A nanobody against a RelE/ParE family toxin

The nanobody covered a stretch of β-sheet and the neighboring loops on a type II toxin-antitoxin system RelE/ParE family toxin from Sphingomonadaceae. This surface mixed aliphatic side chains with acidic and basic ones. All structures and outcomes here were computed, and no affinity was measured.

Target sequence: MSSAWTLEFTPRARKQLRKLNPQVSERIVRTLRRDMDAGINPRDTWDPLVGQLTGLWKYRIGDYRAIACVEDDRIVVVVIDVDHRSKVYR

Starting nanobody, numbered sequentially rather than by an antibody scheme: QVQLQESGGGLVQAGGSLRLSCAASGNIDRILATGWYRQAPGKEREFVASIIVVGKTRYADSVKGRFTISRDNAKNTVYLQMNSLKPEDTAVYYCAVIAASRDSPDGTMSYWGQGTQVTVSS

The two are predicted to dock like this:
């Protein structure tokens, strides 16, 4: 039986999203929600951070990335930072 | 840019307690984690404890049950409460912060305090 994960944003992350172009913000939120609405465990698609940041996770959305924690007890991903990726072209 | 001010170190008898403080200033909005590390003479720096911005904590096995890390959001200060101190806890204790950054390939930058001496006498 799959569980439906909920996406939450901290006040800081919401402020970051409000500063972006509305179309970009909508794309970021839509992309993050798509996997959760499909019942995918975030640990299967997000990249774990290591060391002192153990317990945090990273997800790439085009030229942006989100940093979040995963709260299993609440079945929630809490996004704490959203920003543009490095300007170095790949 | 994050500046860290450590305090609370000193000399204490075995079995005693100390509380270390790490006050952060500057561009503190994007801090993701704060941690404590220690280095004894002739040894490599080792992890002690950390707290991520949402409040989850981690501890080295050697301090679990004796040390507690906590955060006061109003003061932008992280504390390390050290109880049941042993001579083996003698070291310079460093506060370290990791903040989100656009300018790093990893998306984060680290900032370190200058350290505070903790000496536990027998």
């Amino acid at each position: 039986m799959s569980s439906a994960w909920t996406l939450e944003f901290t006040p800081r992350a919401r402020k970051q999203l409000r500063k972006l172009n509305p179309q970009v913000s909508e794309r970021i939120v839509r992309t993050l929600r798509r996997d959760m609405d499909a019942g995918i465990n975030p640990r299967d698609t997000w990249d774990p951070l290591v060391g002192q940041l153990t317990g945090l996770w990273k997800y790439r959305i085009g030229d942006y990335r989100a940093i979040a924690c995963v709260e299993d007890d609440r079945i929630v991903v809490v996004v704490i930072d959203v920003d543009h990726r490095s300007k170095v072209y790949r | 840019q994050v500046q860290l001010q450590e305090s609370g170190g000193g000399l204490v008898q075995a079995g005693g307690s100390l509380r270390l403080s790490c006050a952060a200033s500057g561009n503190i909005d994007r801090i993701l984690a704060t941690g404590w590390y220690r280095q004894a003479p002739g040894k490599e720096r080792e992890f002690v404890a950390s707290i991520i911005v949402v409040g989850k904590t981690r501890y080295a096995d050697s301090v679990k049950g004796r040390f507690t890390i906590s955060r006061d959001n109003a003061k932008n200060t992280v504390y390390l409460q050290m109880n049941s101190l042993k001579p083996e806890d003698t070291a310079v204790y460093y506060c370290a912060v990791i903040a989100a950054s656009r300018d790093s390939p990893d998306g984060t930058m680290s900032y370190w305090g200058q350290g505070t001496q903790v000496t536990v006498s027998s």

At the outset, binder L32 in CDR1 rested on target L53 and I80, while CDR2 lay against target L56, C69 and I80. Binder R30 formed salt bridges with target D81 and D83, and binder R102 with D83. Each mutant was made from the baseline, the best design up to that point.

For D29->Q + R30->H + R102->K + T108->L, the predicted consequence was poorer binding. The pose shifted, and both binder H30 in CDR1 and K102 in CDR3 lost the salt bridges the arginines had made. Binder Q29 gained a backbone hydrogen bond with target R12, and L108 moved from target L53 to L49 and I67. The new contacts may not have made up for the lost charge pairs.

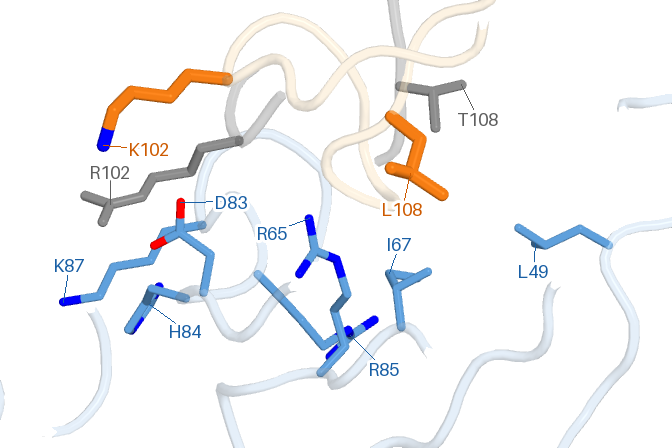
R102->K and T108->L near target L49, I67 and D83, with old side chains gray, new ones orange and target residues blue. Dashes in these pictures mark polar contacts in a single prediction; the description keeps to bonds found in a majority of the models.

What R30->M + G35->N + A100->Y + R102->V did to predicted binding was weaken it severely. No reliable pose emerged. Both binder arginines that had paired with target D83 were gone, and larger side chains replaced binder G35 and A100, which had only grazed the target. Lost charge pairing or crowding could have been responsible.

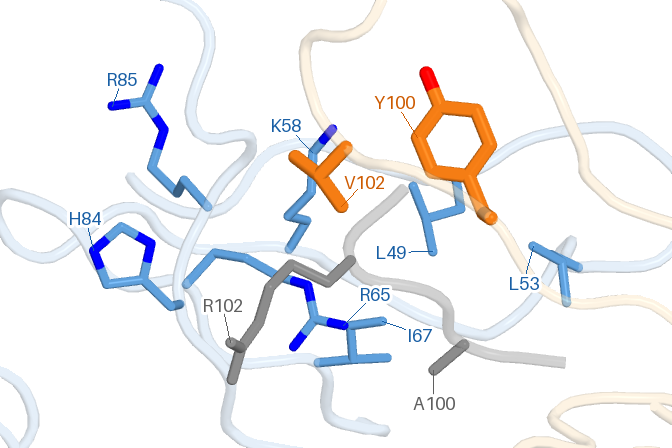
R102->V and A100->Y, laid onto the baseline pose, near target R65, H84 and R85.

The L32->W + S50->L + A96->V + V97->T mutant seemed to have lower affinity than the baseline in the prediction. Binder W32 kept the leucine's contacts, added target L56, R65 and I67, and hydrogen-bonded to D81. However, binder V96 and framework Y37 lost hydrogen bonds to target Q52, while L50 and T97 made little or no contact. The tryptophan's wider reach did not translate into a better design in this combination.

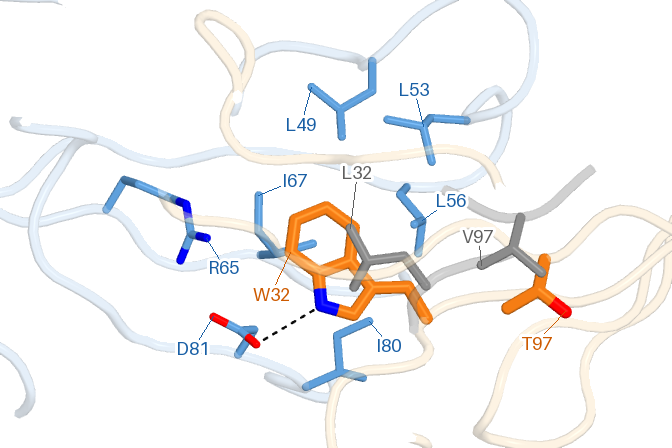
L32->W and V97->T with target L53, L56, I67, I80 and D81.

With R102->L alone, recognition of the target was predicted to deteriorate sharply. The arginine in CDR3 had lain against target D83 and formed a salt bridge with it; with leucine, the model could not place the binder with confidence. Leucine offers hydrocarbon but no partner for a carboxylate, so this charge pair probably anchored the loop.

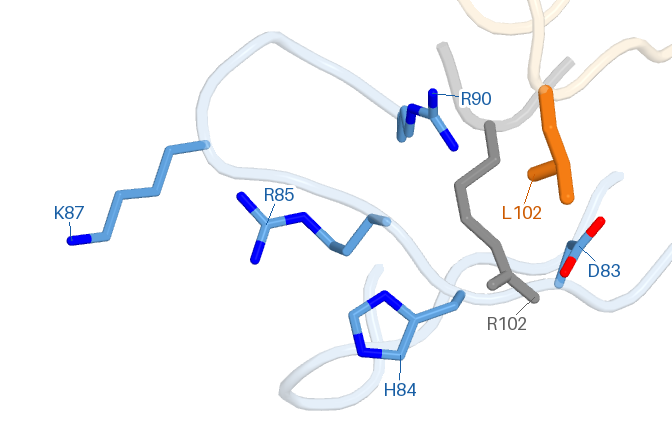
R102->L beside target D83, H84 and R85.

For R58->Y, the calculation indicated improved binding. In CDR2, the arginine had touched target T54 and hydrogen-bonded to the G51 backbone. The tyrosine lay on target T54 and G55, where a flat ring plausibly suits the backbone exposed by glycine. The pose also shifted: binder S50 gained a hydrogen bond to the target T54 backbone, and binder R30 left both its partner D81 and the like-charged R65. This mutant became the baseline.

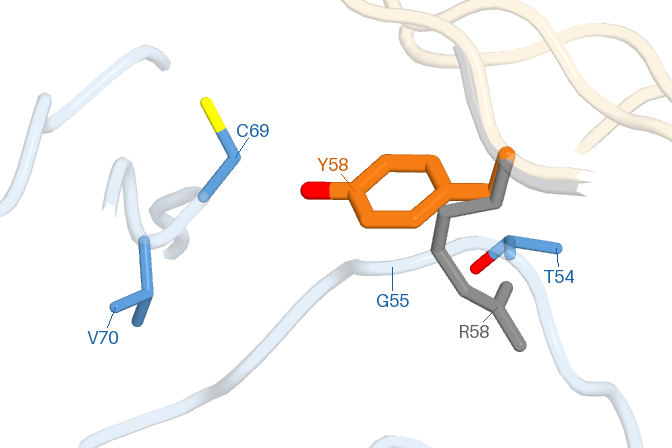
R58->Y near target T54 and G55, with the old binder laid onto the new pose.

D29->E + L32->K + R102->D + S110->T greatly weakened modelled binding. No dependable pose was found. Binder D102 would have faced target D83 with the same charge, and K32 brought a charge to where leucine had rested on target I67, I80 and D81. Either seemed a likelier cause than the conservative changes at binder 29 and 110.

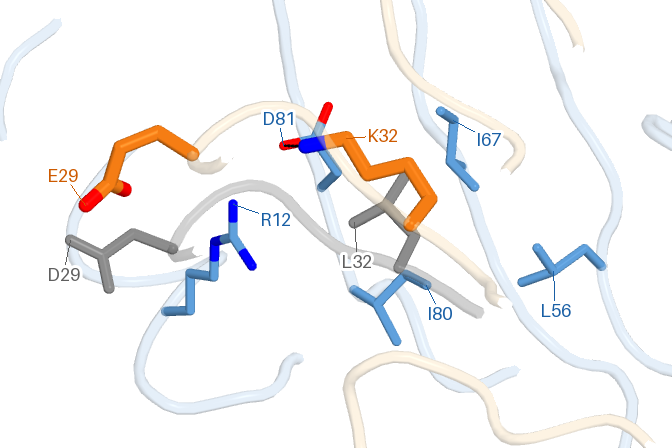
L32->K and D29->E with target R12, I67, I80 and D81.

Predicted affinity rose with R30->S + I52->L + A96->V + I98->V. In CDR3, binder V96 packed against target Q52 and L53, where alanine had made no steady contact, and V98 moved from target Q52 and T54 onto L53. Binder L52 traded target L56 for G55 and kept C69. Binder S30 gave up the salt bridge to target D83 but also removed a positive charge near R12. A snugger fit around target L53 may have helped, although no change was isolated, and A96->V had also appeared in an earlier, poorer mutant. All four changes passed into the baseline.

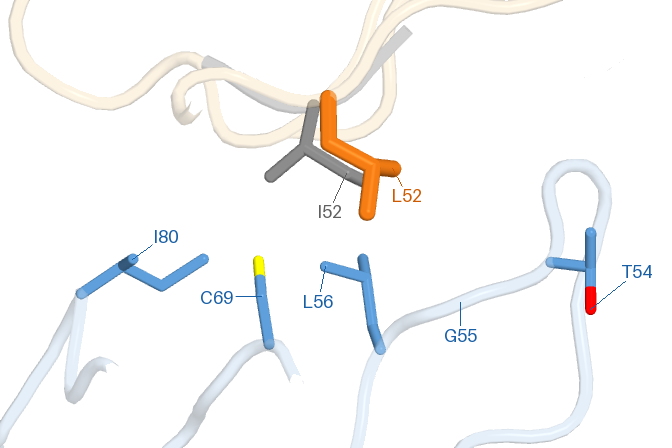
I52->L among target G55, L56 and C69.

On making V54->A + K56->T + S104->N + T108->V, predicted recognition fell a long way. Binder V54 in CDR2 had sat on target C69 and V78, whereas alanine only brushed the strands. Binder T56 removed a like charge near target R43 and hydrogen-bonded to E71, V108 reached target L49, and N104 found no steady partner. Thinner hydrophobic cover was a plausible cause, since binder A33, Y37 and L52 also lost packing.

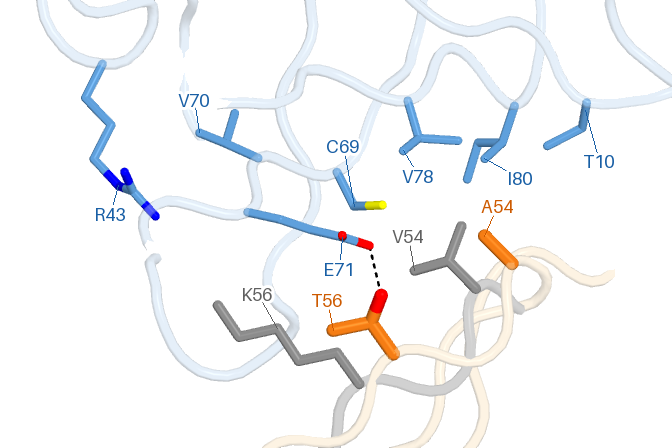
V54->A and K56->T with target R43, C69, E71 and V78.

The computed consequence of G35->L + S50->I + Y58->F + R102->H was much worse binding. Binder H102 still hydrogen-bonded to target D83 but formed no salt bridge, as expected of a mostly neutral side chain. Binder F58 kept the tyrosine's contacts. The bulkier L35 and I50 both lost touch with target L53, as did binder A33, so disturbed packing there may have compounded the missing charge.

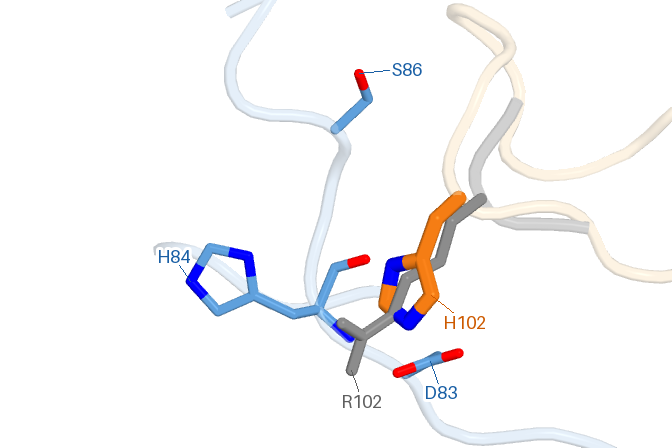
R102->H with target D83, H84 and S86.

L52->F + P105->I + D106->M + S110->T weakened predicted binding considerably. Binder F52 added target L56 to its contacts, but binder Y58 came off target T54 and G55, perhaps displaced by the new ring. In CDR3, M106 still lay on target L49 but could not keep the aspartate's salt bridge to target K58. Binder I105 stayed on target Y89, and T110 settled against Q52. The lost ring packing and charge pair were both reasonable suspects.

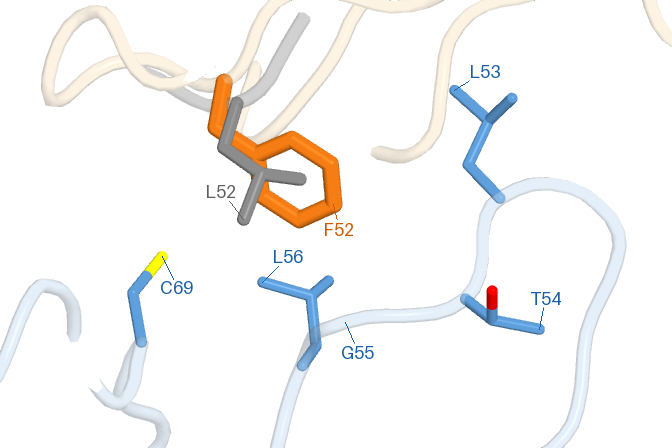
L52->F among target T54, G55, L56 and C69.

The S110->G mutant appeared, by calculation, to have about the baseline's affinity. Serine and glycine alike only skimmed target Q52, suggesting that this CDR3 hydroxyl contributed little. The baseline kept its serine.

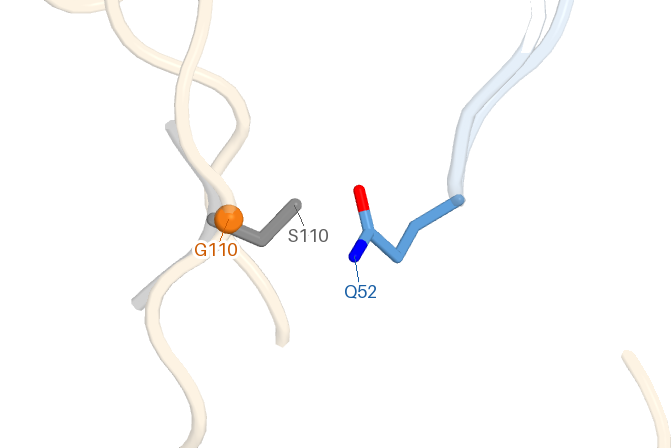
S110->G beside target Q52.

With L32->V + Y58->H + R102->K + D106->E, recognition was expected to decline. Binder K102 and E106 preserved the salt bridges to target D83 and K58, although K102 lost a backbone hydrogen bond with target S86. The shorter binder V32 no longer reached target I67, and H58 made only glancing contact with target T54 and G55. Keeping the charges was apparently insufficient when the packing loosened.

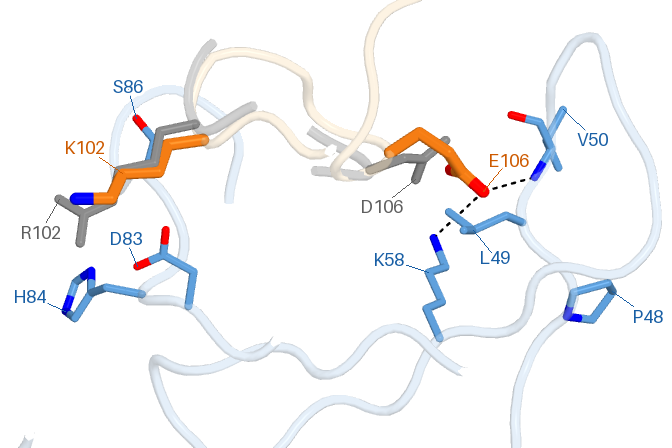
D106->E and R102->K with target V50, K58, D83 and S86.

For P105->R, predicted binding held about level. Arginine lay against target Y89 as proline had, and binder V98 picked up target L56. This CDR3 position apparently did not depend on the proline ring, but the change offered no clear gain and was not kept.

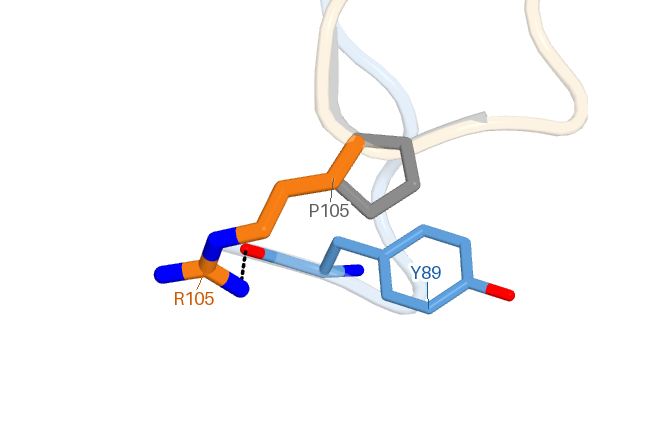
P105->R against target Y89.

The modelled effect of L32->K + Y58->R + S104->I + D106->M was a drastic weakening of binding. The binder had no trustworthy pose. Binder K32 set a charge against the hydrophobic target L56, I67 and I80, R58 removed the ring from target T54 and G55, and M106 removed the partner of target K58. Binder 104 had been only marginally in contact, but the loss could not be assigned to any one change.

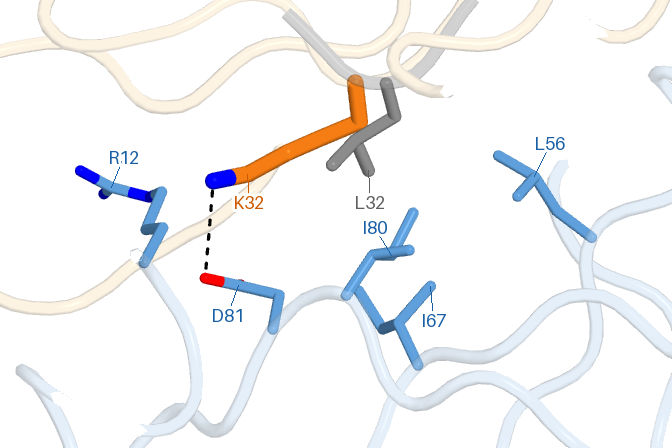
L32->K with target L56, I67 and I80.

Computed affinity for L32->I + V54->L + D103->R + P105->E was far below the baseline's. Binder I32 kept the leucine's partners, and L54 added target I80. In CDR3, binder R103 lost the backbone hydrogen bond with target Y89, while E105 left Y89 for a salt bridge with target R90. Loosening from Y89 may have mattered, but the contacts did not readily explain so large a drop.

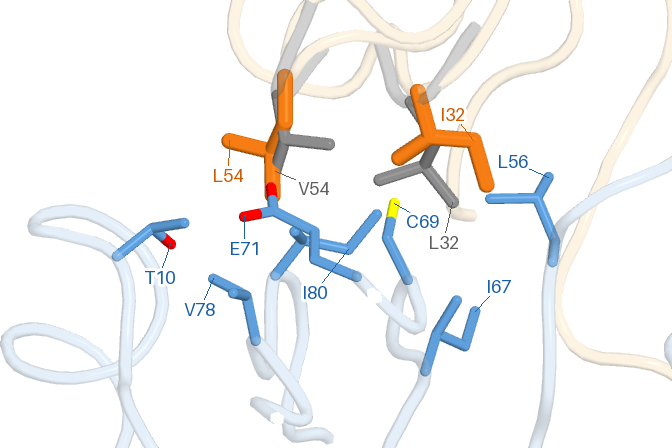
V54->L and L32->I with target L56, I67, C69, V78 and I80.

With Y58->F alone, recognition was predicted to continue essentially unaltered. Phenylalanine covered target T54 and G55 just as tyrosine did, implying that the ring mattered more than the hydroxyl. The same change was therefore unlikely to have driven the decline when it accompanied R102->H. Tyrosine was retained.

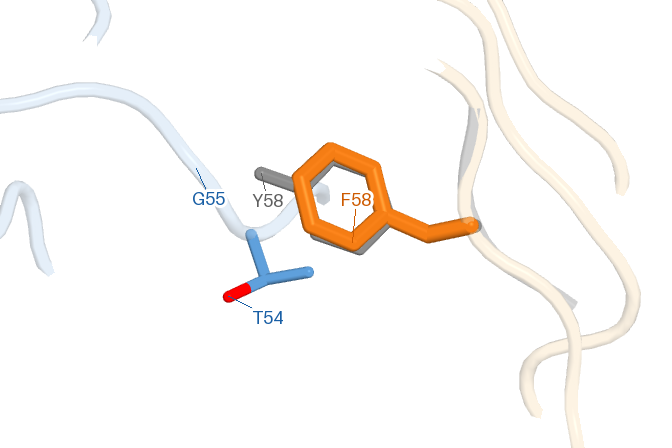
Y58->F over target T54 and G55.

The best design overall carried R30->S + I52->L + R58->Y + A96->V + I98->V. It had a confidently modelled interface and was predicted to bind far better than the start.

Final sequence: QVQLQESGGGLVQAGGSLRLSCAASGNIDSILATGWYRQAPGKEREFVASILVVGKTYYADSVKGRFTISRDNAKNTVYLQMNSLKPEDTAVYYCVVVAASRDSPDGTMSYWGQGTQVTVSS

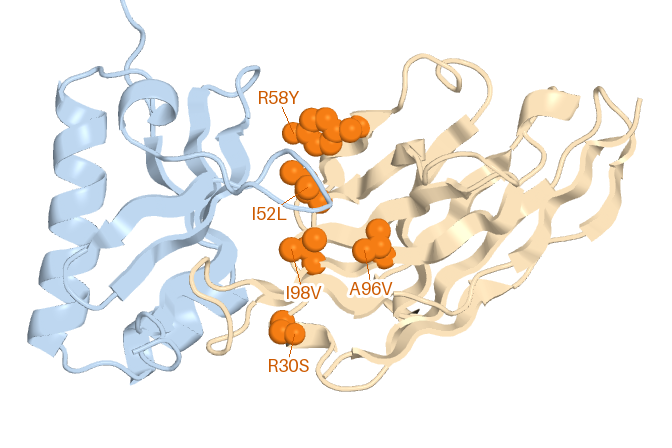
The whole final complex, with the target pale blue, the binder pale orange and side chains that differ from the start as orange spheres.

Taken together, the predictions favored a hydrophobic center flanked by charge pairs. The clearest preferences, from single changes, were arginine at binder 102 opposite target D83 and a tyrosine or phenylalanine ring at binder 58 over target T54 and G55. Every mutant that replaced R102 did worse, including those with lysine.

The remaining preferences rested on combined changes and were less certain. The favored design placed valines at binder 96 and 98 against target L53, leucine at binder 32 on target L56, I67 and I80, and L52 and V54 over target C69. It paired binder D106 with target K58 and managed without a charge at binder 30. Binder 105 tolerated arginine, and 110 tolerated glycine. The predictions argued against removing the positive charge at binder 102 and, more tentatively, against lysine at 32, a neutral residue at 106, or extra bulk at 35 and 50 beside the target's Q52 to T54 loop.